# Reading an antibody interface on an alpha/beta hydrolase

## The surface being covered

The target is an alpha/beta hydrolase from Rhodobacterales, possibly one domain of a longer protein. The binder covers a mostly nonpolar patch built from helices, edged by loops that offer polar backbone and one arginine. The binder is an antibody Fv: a heavy and a light variable domain.

Target sequence: MQAGFETLNGKAFFVRRWGDPALPPLLMLHGFPEYGGAWQELAERLCHRFYCIAPDQRGYGQSWAPQDVGDYATSRLVADMADLIPSSGAPVTVLGHDWGAAVAYGLAMFRPNLVSRLIIANGVHPVPFQRALAAGGPQAAASQYNRRPAARRIGGRSNGQ

Starting binder: VH: EVKLEESGGGLVQPGGSMKLSCVASGITFSNDWMSWVRQSPEKGLEWVAEIKNKPQGYATHYAASVKGRFTISRDDSKSSVYLQMNNLRPEDTGIYYCTTPFSYPELSDYWGQGTSLTVSS VL: DIVLTQSPASLAVSLGQRATISCRASESLSHYGFNLLNWFQQRPGQPPKLLIYAASNLASGVPARFSGSGSGTDFSLNIHPMEEDDTAMYFCQQINFGSKTFGGGTKLEIK

The two are predicted to dock like this:
Amino acid sequence: MQAGFETLNGKAFFVRRWGDPALPPLLMLHGFPEYGGAWQELAERLCHRFYCIAPDQRGYGQSWAPQDVGDYATSRLVADMADLIPSSGAPVTVLGHDWGAAVAYGLAMFRPNLVSRLIIANGVHPVPFQRALAAGGPQAAASQYNRRPAARRIGGRSNGQ
Amino acid sequence: EVKLEESGGGLVQPGGSMKLSCVASGITFSNDWMSWVRQSPEKGLEWVAEIKNKPQGYATHYAASVKGRFTISRDDSKSSVYLQMNNLRPEDTGIYYCTTPFSYPELSDYWGQGTSLTVSS
Amino acid sequence: DIVLTQSPASLAVSLGQRATISCRASESLSHYGFNLLNWFQQRPGQPPKLLIYAASNLASGVPARFSGSGSGTDFSLNIHPMEEDDTAMYFCQQINFGSKTFGGGTKLEIK
Repeated sequence: MQAGFETLNGKAFFVRRWGDPALPPLLMLHGFPEYGGAWQELAERLCHRFYCIAPDQRGYGQSWAPQDVGDYATSRLVADMADLIPSSGAPVTVLGHDWGAAVAYGLAMFRPNLVSRLIIANGVHPVPFQRALAAGGPQAAASQYNRRPAARRIGGRSNGQ
Repeated sequence: EVKLEESGGGLVQPGGSMKLSCVASGITFSNDWMSWVRQSPEKGLEWVAEIKNKPQGYATHYAASVKGRFTISRDDSKSSVYLQMNNLRPEDTGIYYCTTPFSYPELSDYWGQGTSLTVSS
Repeated sequence: DIVLTQSPASLAVSLGQRATISCRASESLSHYGFNLLNWFQQRPGQPPKLLIYAASNLASGVPARFSGSGSGTDFSLNIHPMEEDDTAMYFCQQINFGSKTFGGGTKLEIK
């Protein structure tokens, strides 16, 4: 696992990466109130097949955290990830969980040349998710992984928020 | 400056064929999806077809009204996209625009000036 | 297929006043917090140009006097203040993975 700060749209973002950069890129977008480390367990299982990339989105983890609520419009979160993707290898497979699902969806719809596959998840279990990546395109994967939020914990983060 | 220049339109009889071309400059063509959109007084704007980039397998998608009759293709070495139109019908009459929706890296679209197709006996 | 109904079909607005154009979808366009609805401007003799994406976001280089609002099935394009260059046809467009359709258009003129 490699981790460090990267500049997106002129601001500092903390990004975690697993696997060989020559592998197909997988962008992993956390939800509220998580951070990029929430993906660690899944990334460790996938990093021999994918170059896994997990940013802390604006306002979370170690990334830039603006004070104005207007700076958290979903279109602005999409713009951050659109700036990250080219340096990670475009197009990417994008996995979004919770609020990250909205960002992933926005990338697929409004930056489609950056996204090869879209996966929308409401609770990601590693085994069914790995099967979905092997089997199909974005729409098939998105429909297979609706799960209740109360069962979700990824990357070991607990949240009383 | 981004330019998209369509050509190949004209008058054709029903059942005939026509091939449209569009040449792009001022963009990194190989990164973009390319589309055709047509416009007529009767139907307004209609999306016709799209073709994705090389990393996305040059995948194509068609409007139901043209599927099986029209074929979109591209040649990245010539920065060009094409629309082969077969078995043309009067309802295919219109102005055909070549377009790049949501072109990378900026959120902006680009359109050509269009080429006119008339399908009439 | 999703049907988009624009109203009015034609609108005349005085310079400096507000123009409002409506678009109603036959099905909800709301997905994961995005409204999959765009607005296009087509000036006389020109191709269409993207103004608004995802219901309310300005496309690059579009002046702030244009704004979009609405969600689900009901959407509006607002122009304030109205300027001479805004005389055009305006089209809404829905997008999804399998289809893209346009509304019938609204002709906007200076009164």

Numbering runs sequentially along each chain shown. The prefixes H: and L: mark the binder's heavy and light chains; residues without a prefix belong to the target. Structures and binding changes alike are a computational model's predictions, not observations.

In the starting model, L:F34, L:L36, L:Y53, L:A54 and L:I95 gather around F110, while L:H31 and L:Y32 lie against Y105. On the heavy chain, H:W33 covers P112 and N113, H:Y104 meets P86 and L114, and H:Q56 hydrogen-bonds to the backbone of P112 and V115. Before reading each outcome, try to guess it from the swaps.

## The helical pocket and the light chain

The first variant combines L:F34W and L:N57D. It is far superior by the score and becomes the running best. L:F34 sits among T74, A102, G106 and F110; L:W34 also reaches S75, V78 and Y105 and hydrogen-bonds to the backbone of A102. L:D57 keeps the hydrogen bond to S75. The larger ring probably fills the pocket better, though the two swaps are not separated.

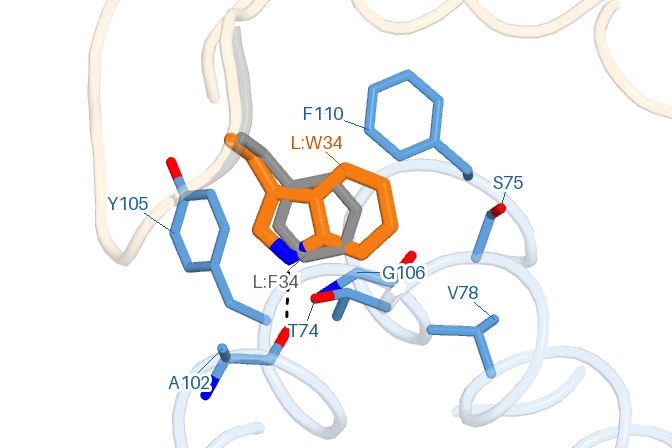
L:F34W with T74, S75, V78, A102, Y105, G106 and F110; old side chain gray, new one orange, target blue. Dashes in these pictures mark polar contacts in a single prediction; some don't hold up in repeat predictions, and the text doesn't count them.

Next come H:W33V, H:F102P, L:Y32R and L:I95D, tried on the running best. The set is far inferior by the score, and the running best stands. The model settles on no reliable placement, so the new contacts cannot be read. The old ones were largely nonpolar: L:I95, for example, lies on M109 and F110, where an acidic side chain is probably a poor match.

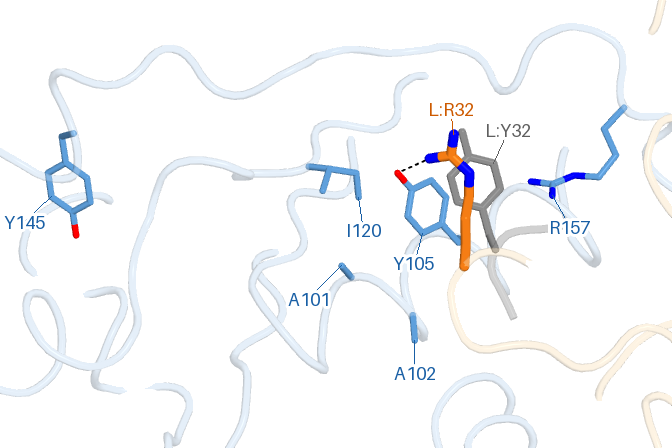
L:Y32R with A101, A102, Y105, I120, Y145 and R157.

The following variant carries H:F102L, L:H31Y, L:W34F and L:L36F. By the score it is far inferior, so it is set aside. These side chains had covered F110, Y105 and the helical pocket around them. All four replacements are nonpolar or aromatic, yet the binding pose is again unreliable, and the contacts offer no clear reason.

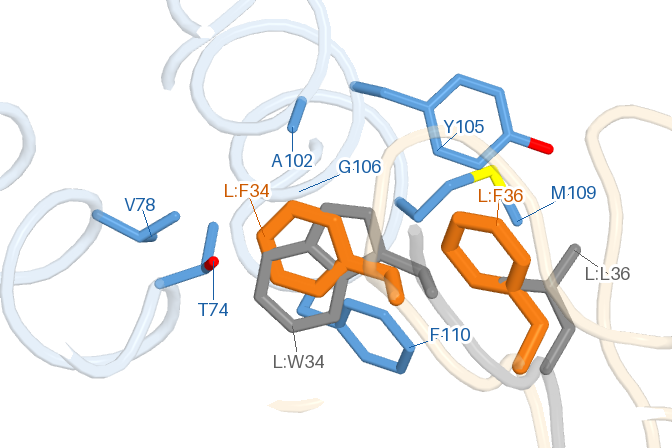
L:W34F and L:L36F, laid onto the earlier design's pose, with T74, V78, A102, Y105, G106, M109 and F110.

H:Q56G, H:Y104V, L:L36Y and L:F97L are tried together. This variant, too, is far inferior by the score, and nothing carries forward. H:G56 has no side chain with which to replace the hydrogen bonds to the backbone of P112 and V115. L:L36 had lain on Y105, M109 and F110, and L:F97 on M109. With no dependable pose, the cause stays open.

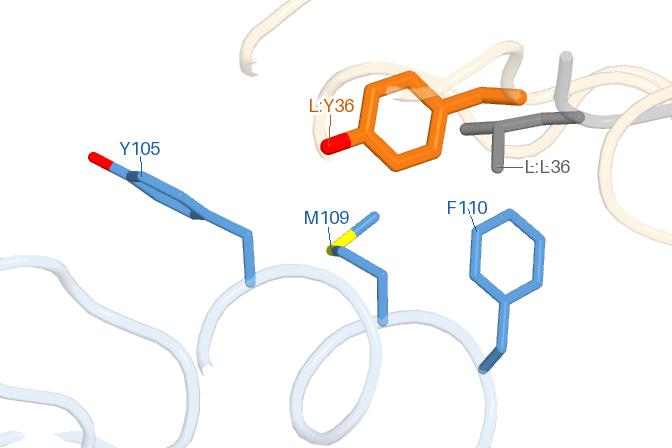
L:L36Y with Y105, M109 and F110.

Now H:W33Q, L:Y32I and L:Y53L. The trio is far inferior by the score; the running best is unchanged. This time the pose is readable. L:I32 still lies on Y105 and I120 and adds A101 and A102, and L:L53 stays on F110. H:Q33 loses the packing on P112 and N113, keeping only a backbone hydrogen bond to N113. Losing tryptophan's broad aromatic surface is a plausible cost.

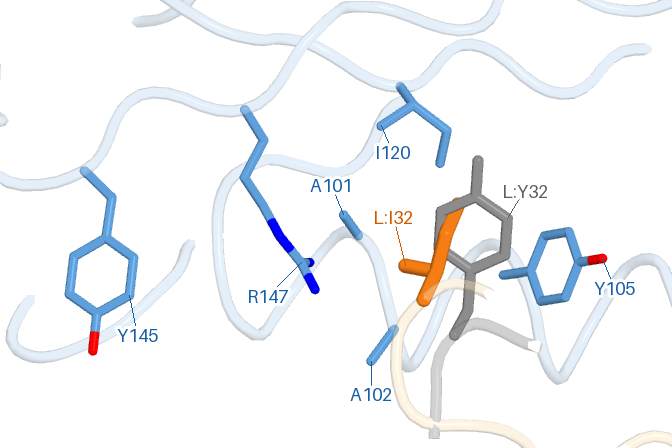
L:Y32I with A101, A102, Y105, I120, Y145 and R147.

## The loop edge and the rim

H:Q56N and L:H31F make up the next variant. It is level with the running best by the score, so it is not adopted. The shorter H:N56 gives up the hydrogen bonds to P112 and V115 and only grazes S116 and Q161, while L:F31 still packs on Y105. The pose shifts, and H:D32 gains a hydrogen bond to N113, which may offset part of the loss.

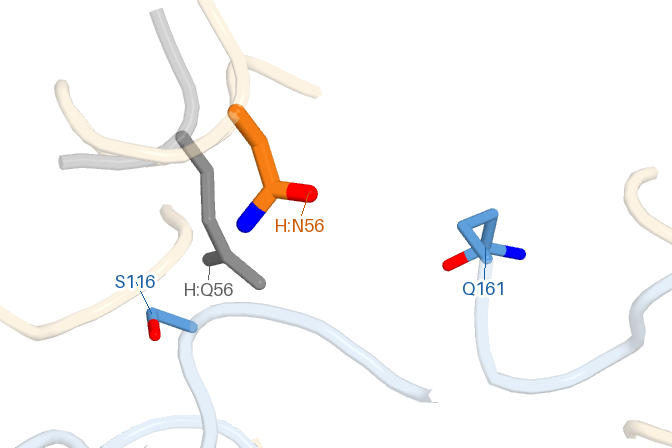
H:Q56N, the old binder laid onto the new pose, with S116 and Q161.

The next set is H:L107F, L:Y32H, L:L36R and L:A54F. It ends up far inferior by the score and is dropped. H:L107 had rested on R111, L:Y32 on Y105 and I120, and L:A54 on F110. No trustworthy pose replaces them. Putting arginine's charge where L:L36 met Y105, M109 and F110 is a likely problem, but not an isolated one.

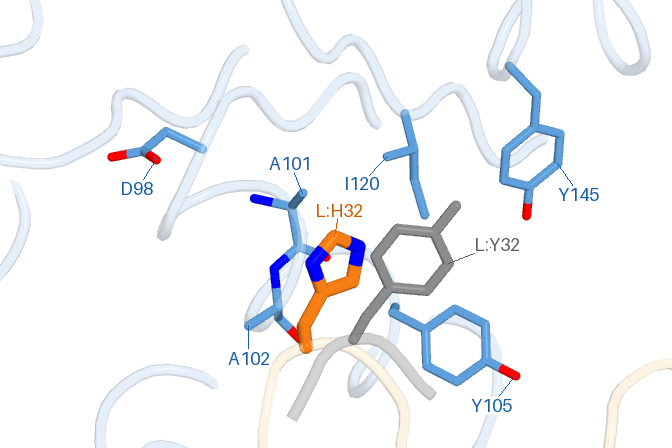
L:Y32H, laid onto the earlier design's pose, with D98, A101, A102, Y105, I120 and Y145.

H:N31F, H:Y104F and L:W34F follow. Despite new heavy-chain contacts, the variant is far inferior by the score, and the running best holds. H:F31 covers A90, N113 and L114, and H:F104 covers P86 and L114. L:F34, however, loses S75, V78, Y105 and the hydrogen bond to A102. Phenylalanine's smaller, purely nonpolar side chain may contribute to the deficit.

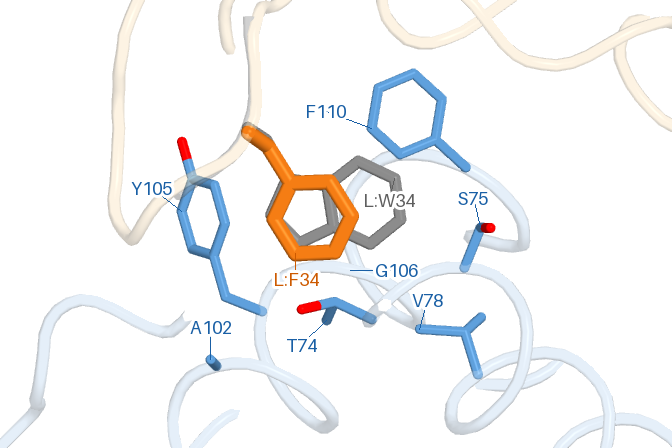
L:W34F with T74, S75, V78, A102, Y105, G106 and F110.

Then H:D32N, L:H31K, L:Y53E and L:G98S are combined. The result is superior by the score and becomes the running best. L:E53 stays on F110 and adds a salt bridge with R111, an attraction between opposite charges that may help. L:K31 exchanges packing on Y105 for a light touch on M109. H:N32 still only brushes N113, and L:S98 has no steady contact.

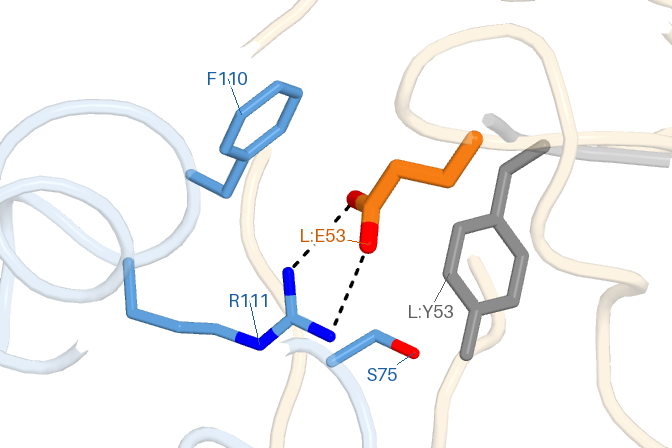
L:Y53E with S75, F110 and R111.

H:Q56R and H:S108K are tested next. By the score the pair is level with the running best, which stays in place. H:R56 keeps the hydrogen bonds to the backbone of P112 and V115 but loses packing on N113. H:K108, like H:S108, has no steady target contact. Keeping those hydrogen bonds may explain why little changes.

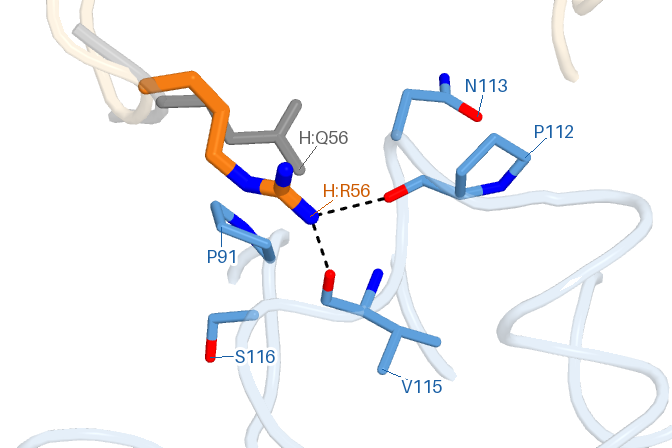
H:Q56R with P91, P112, N113, V115 and S116.

## Where the two chains meet

The next variant has H:N53A, H:F102L, L:W34F and L:E53Y. It proves far inferior by the score and is not kept. H:L102 loses P112, though its backbone gains a hydrogen bond to N113. L:F34 loses S75, M109 and the hydrogen bond to A102; L:Y53 loses the salt bridge but stays on F110. H:A53 loses a faint touch on N113. The contacts do not single out a cause.

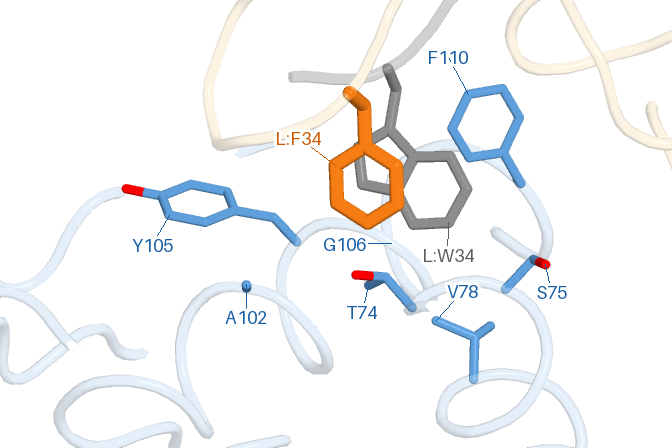
L:W34F with T74, S75, V78, A102, Y105, G106 and F110.

H:Q56Y, L:W34D and L:E53Y come next. This combination is also far inferior by the score, leaving the running best untouched. H:Y56 keeps its backbone hydrogen bonds to P112 and V115 and packs there. L:D34, by contrast, swaps the whole tryptophan contact for one hydrogen bond to the backbone of G106. A small acidic side chain probably suits this largely nonpolar pocket badly.

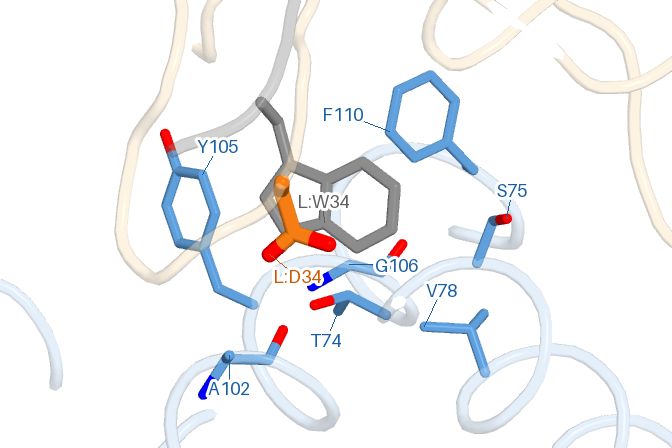
L:W34D with T74, S75, V78, A102, Y105, G106 and F110.

The next four are H:F102L, H:Y104S, L:W34V and L:L36I. Their variant is level by the score, so the running best remains. L:V34 keeps only T74, A102 and Y105; L:I36 packs on Y105 and M109. H:L102 and H:S104 are reduced to light touches, and H:S104 no longer covers P86 or L114. L:K31 regains Y105, but the contacts do not really explain how so much loss costs so little.

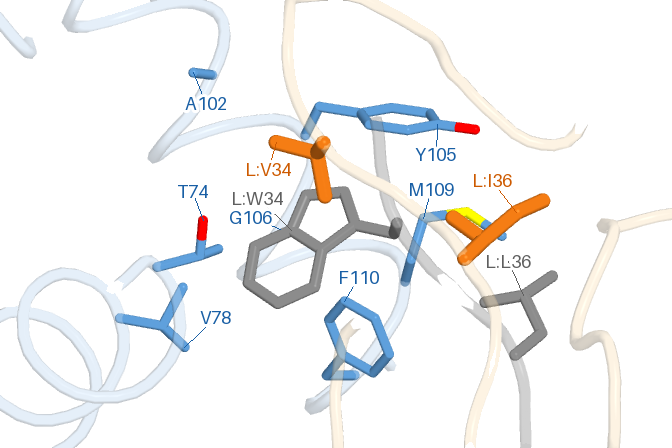
L:W34V and L:L36I with T74, V78, A102, Y105, G106, M109 and F110.

Now H:P105L, L:E53Q and L:D57Q. The variant is far inferior by the score and goes no further. L:Q53 stays on F110 without the salt bridge to R111. L:Q57 only grazes S75, where L:D57 had a hydrogen bond, and H:L105 loses a slight touch on D83. The lost polar contact at S75 is one plausible contributor.

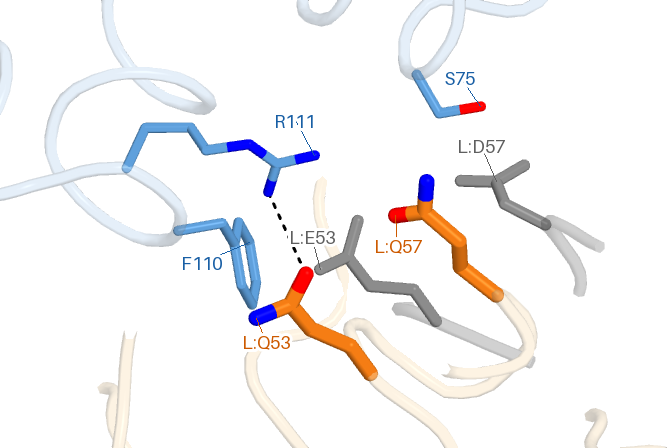
L:E53Q and L:D57Q with S75, F110 and R111.

The next variant joins H:Q56R, H:S103P and L:E53Y. It is superior by the score and becomes the running best. H:R56 now packs on S116 and hydrogen-bonds to its backbone, instead of holding P112 and V115. L:Y53 gives up the salt bridge but keeps F110. H:P103 moves from a light touch on R111 to one on N113. In the shifted pose, H:N32 hydrogen-bonds to N113 and H:Y104 packs there. Arginine's long side chain may help reach S116, but the gain belongs to the set.

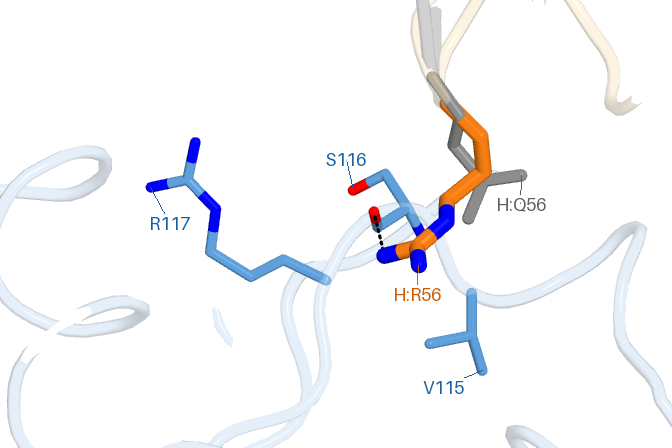
H:Q56R, the old binder laid onto the new pose, with V115, S116 and R117.

## The assembled interface

That last variant is the overall best, predicted to be far superior to the start. It carries H:D32N, H:Q56R, H:S103P, L:H31K, L:F34W, L:N57D and L:G98S; L:53 is back to its original tyrosine.

Final binder: VH: EVKLEESGGGLVQPGGSMKLSCVASGITFSNNWMSWVRQSPEKGLEWVAEIKNKPRGYATHYAASVKGRFTISRDDSKSSVYLQMNNLRPEDTGIYYCTTPFPYPELSDYWGQGTSLTVSS VL: DIVLTQSPASLAVSLGQRATISCRASESLSKYGWNLLNWFQQRPGQPPKLLIYAASDLASGVPARFSGSGSGTDFSLNIHPMEEDDTAMYFCQQINFSSKTFGGGTKLEIK

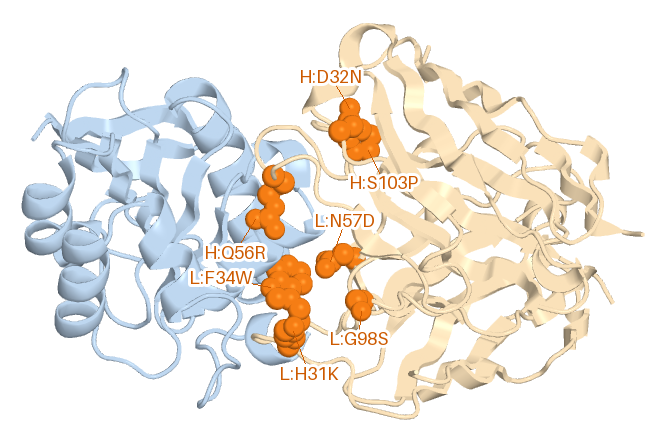
The whole final complex, target pale blue and binder pale orange, with side chains that differ from the start as orange spheres.

## What this target wants from a binder

The predictions favor a nonpolar light-chain core against the helices. L:W34 fills the pocket in every running best after the start. Phenylalanine or aspartate there appears only in far inferior variants, but valine appears in a level one, so tryptophan is favored rather than proven essential. L:L36 and L:I95 suit the surface around M109 and F110; charge at either accompanies large losses, while isoleucine at L:36 is tolerated in one combination. L:Y32 is worth keeping, since arginine, isoleucine and histidine all appear in far inferior sets.

On the heavy chain, H:W33 calls for a broad aromatic side chain against P112. H:F102 and H:Y104 cover F110, P112, P86 and L114 in the best model, though their replacement by leucine and serine in one level variant leaves their importance uncertain.

At the edges, polarity is useful. L:57 favors a short side chain that hydrogen-bonds to S75, as asparagine and aspartate do. H:56 favors one that reaches loop backbone, such as glutamine or arginine. L:53 can be tyrosine or glutamate, so the salt bridge to R111 is optional. Avoid charge in the nonpolar core, and be wary of changing several core positions at once: most such sets fare badly, and their individual effects remain unresolved.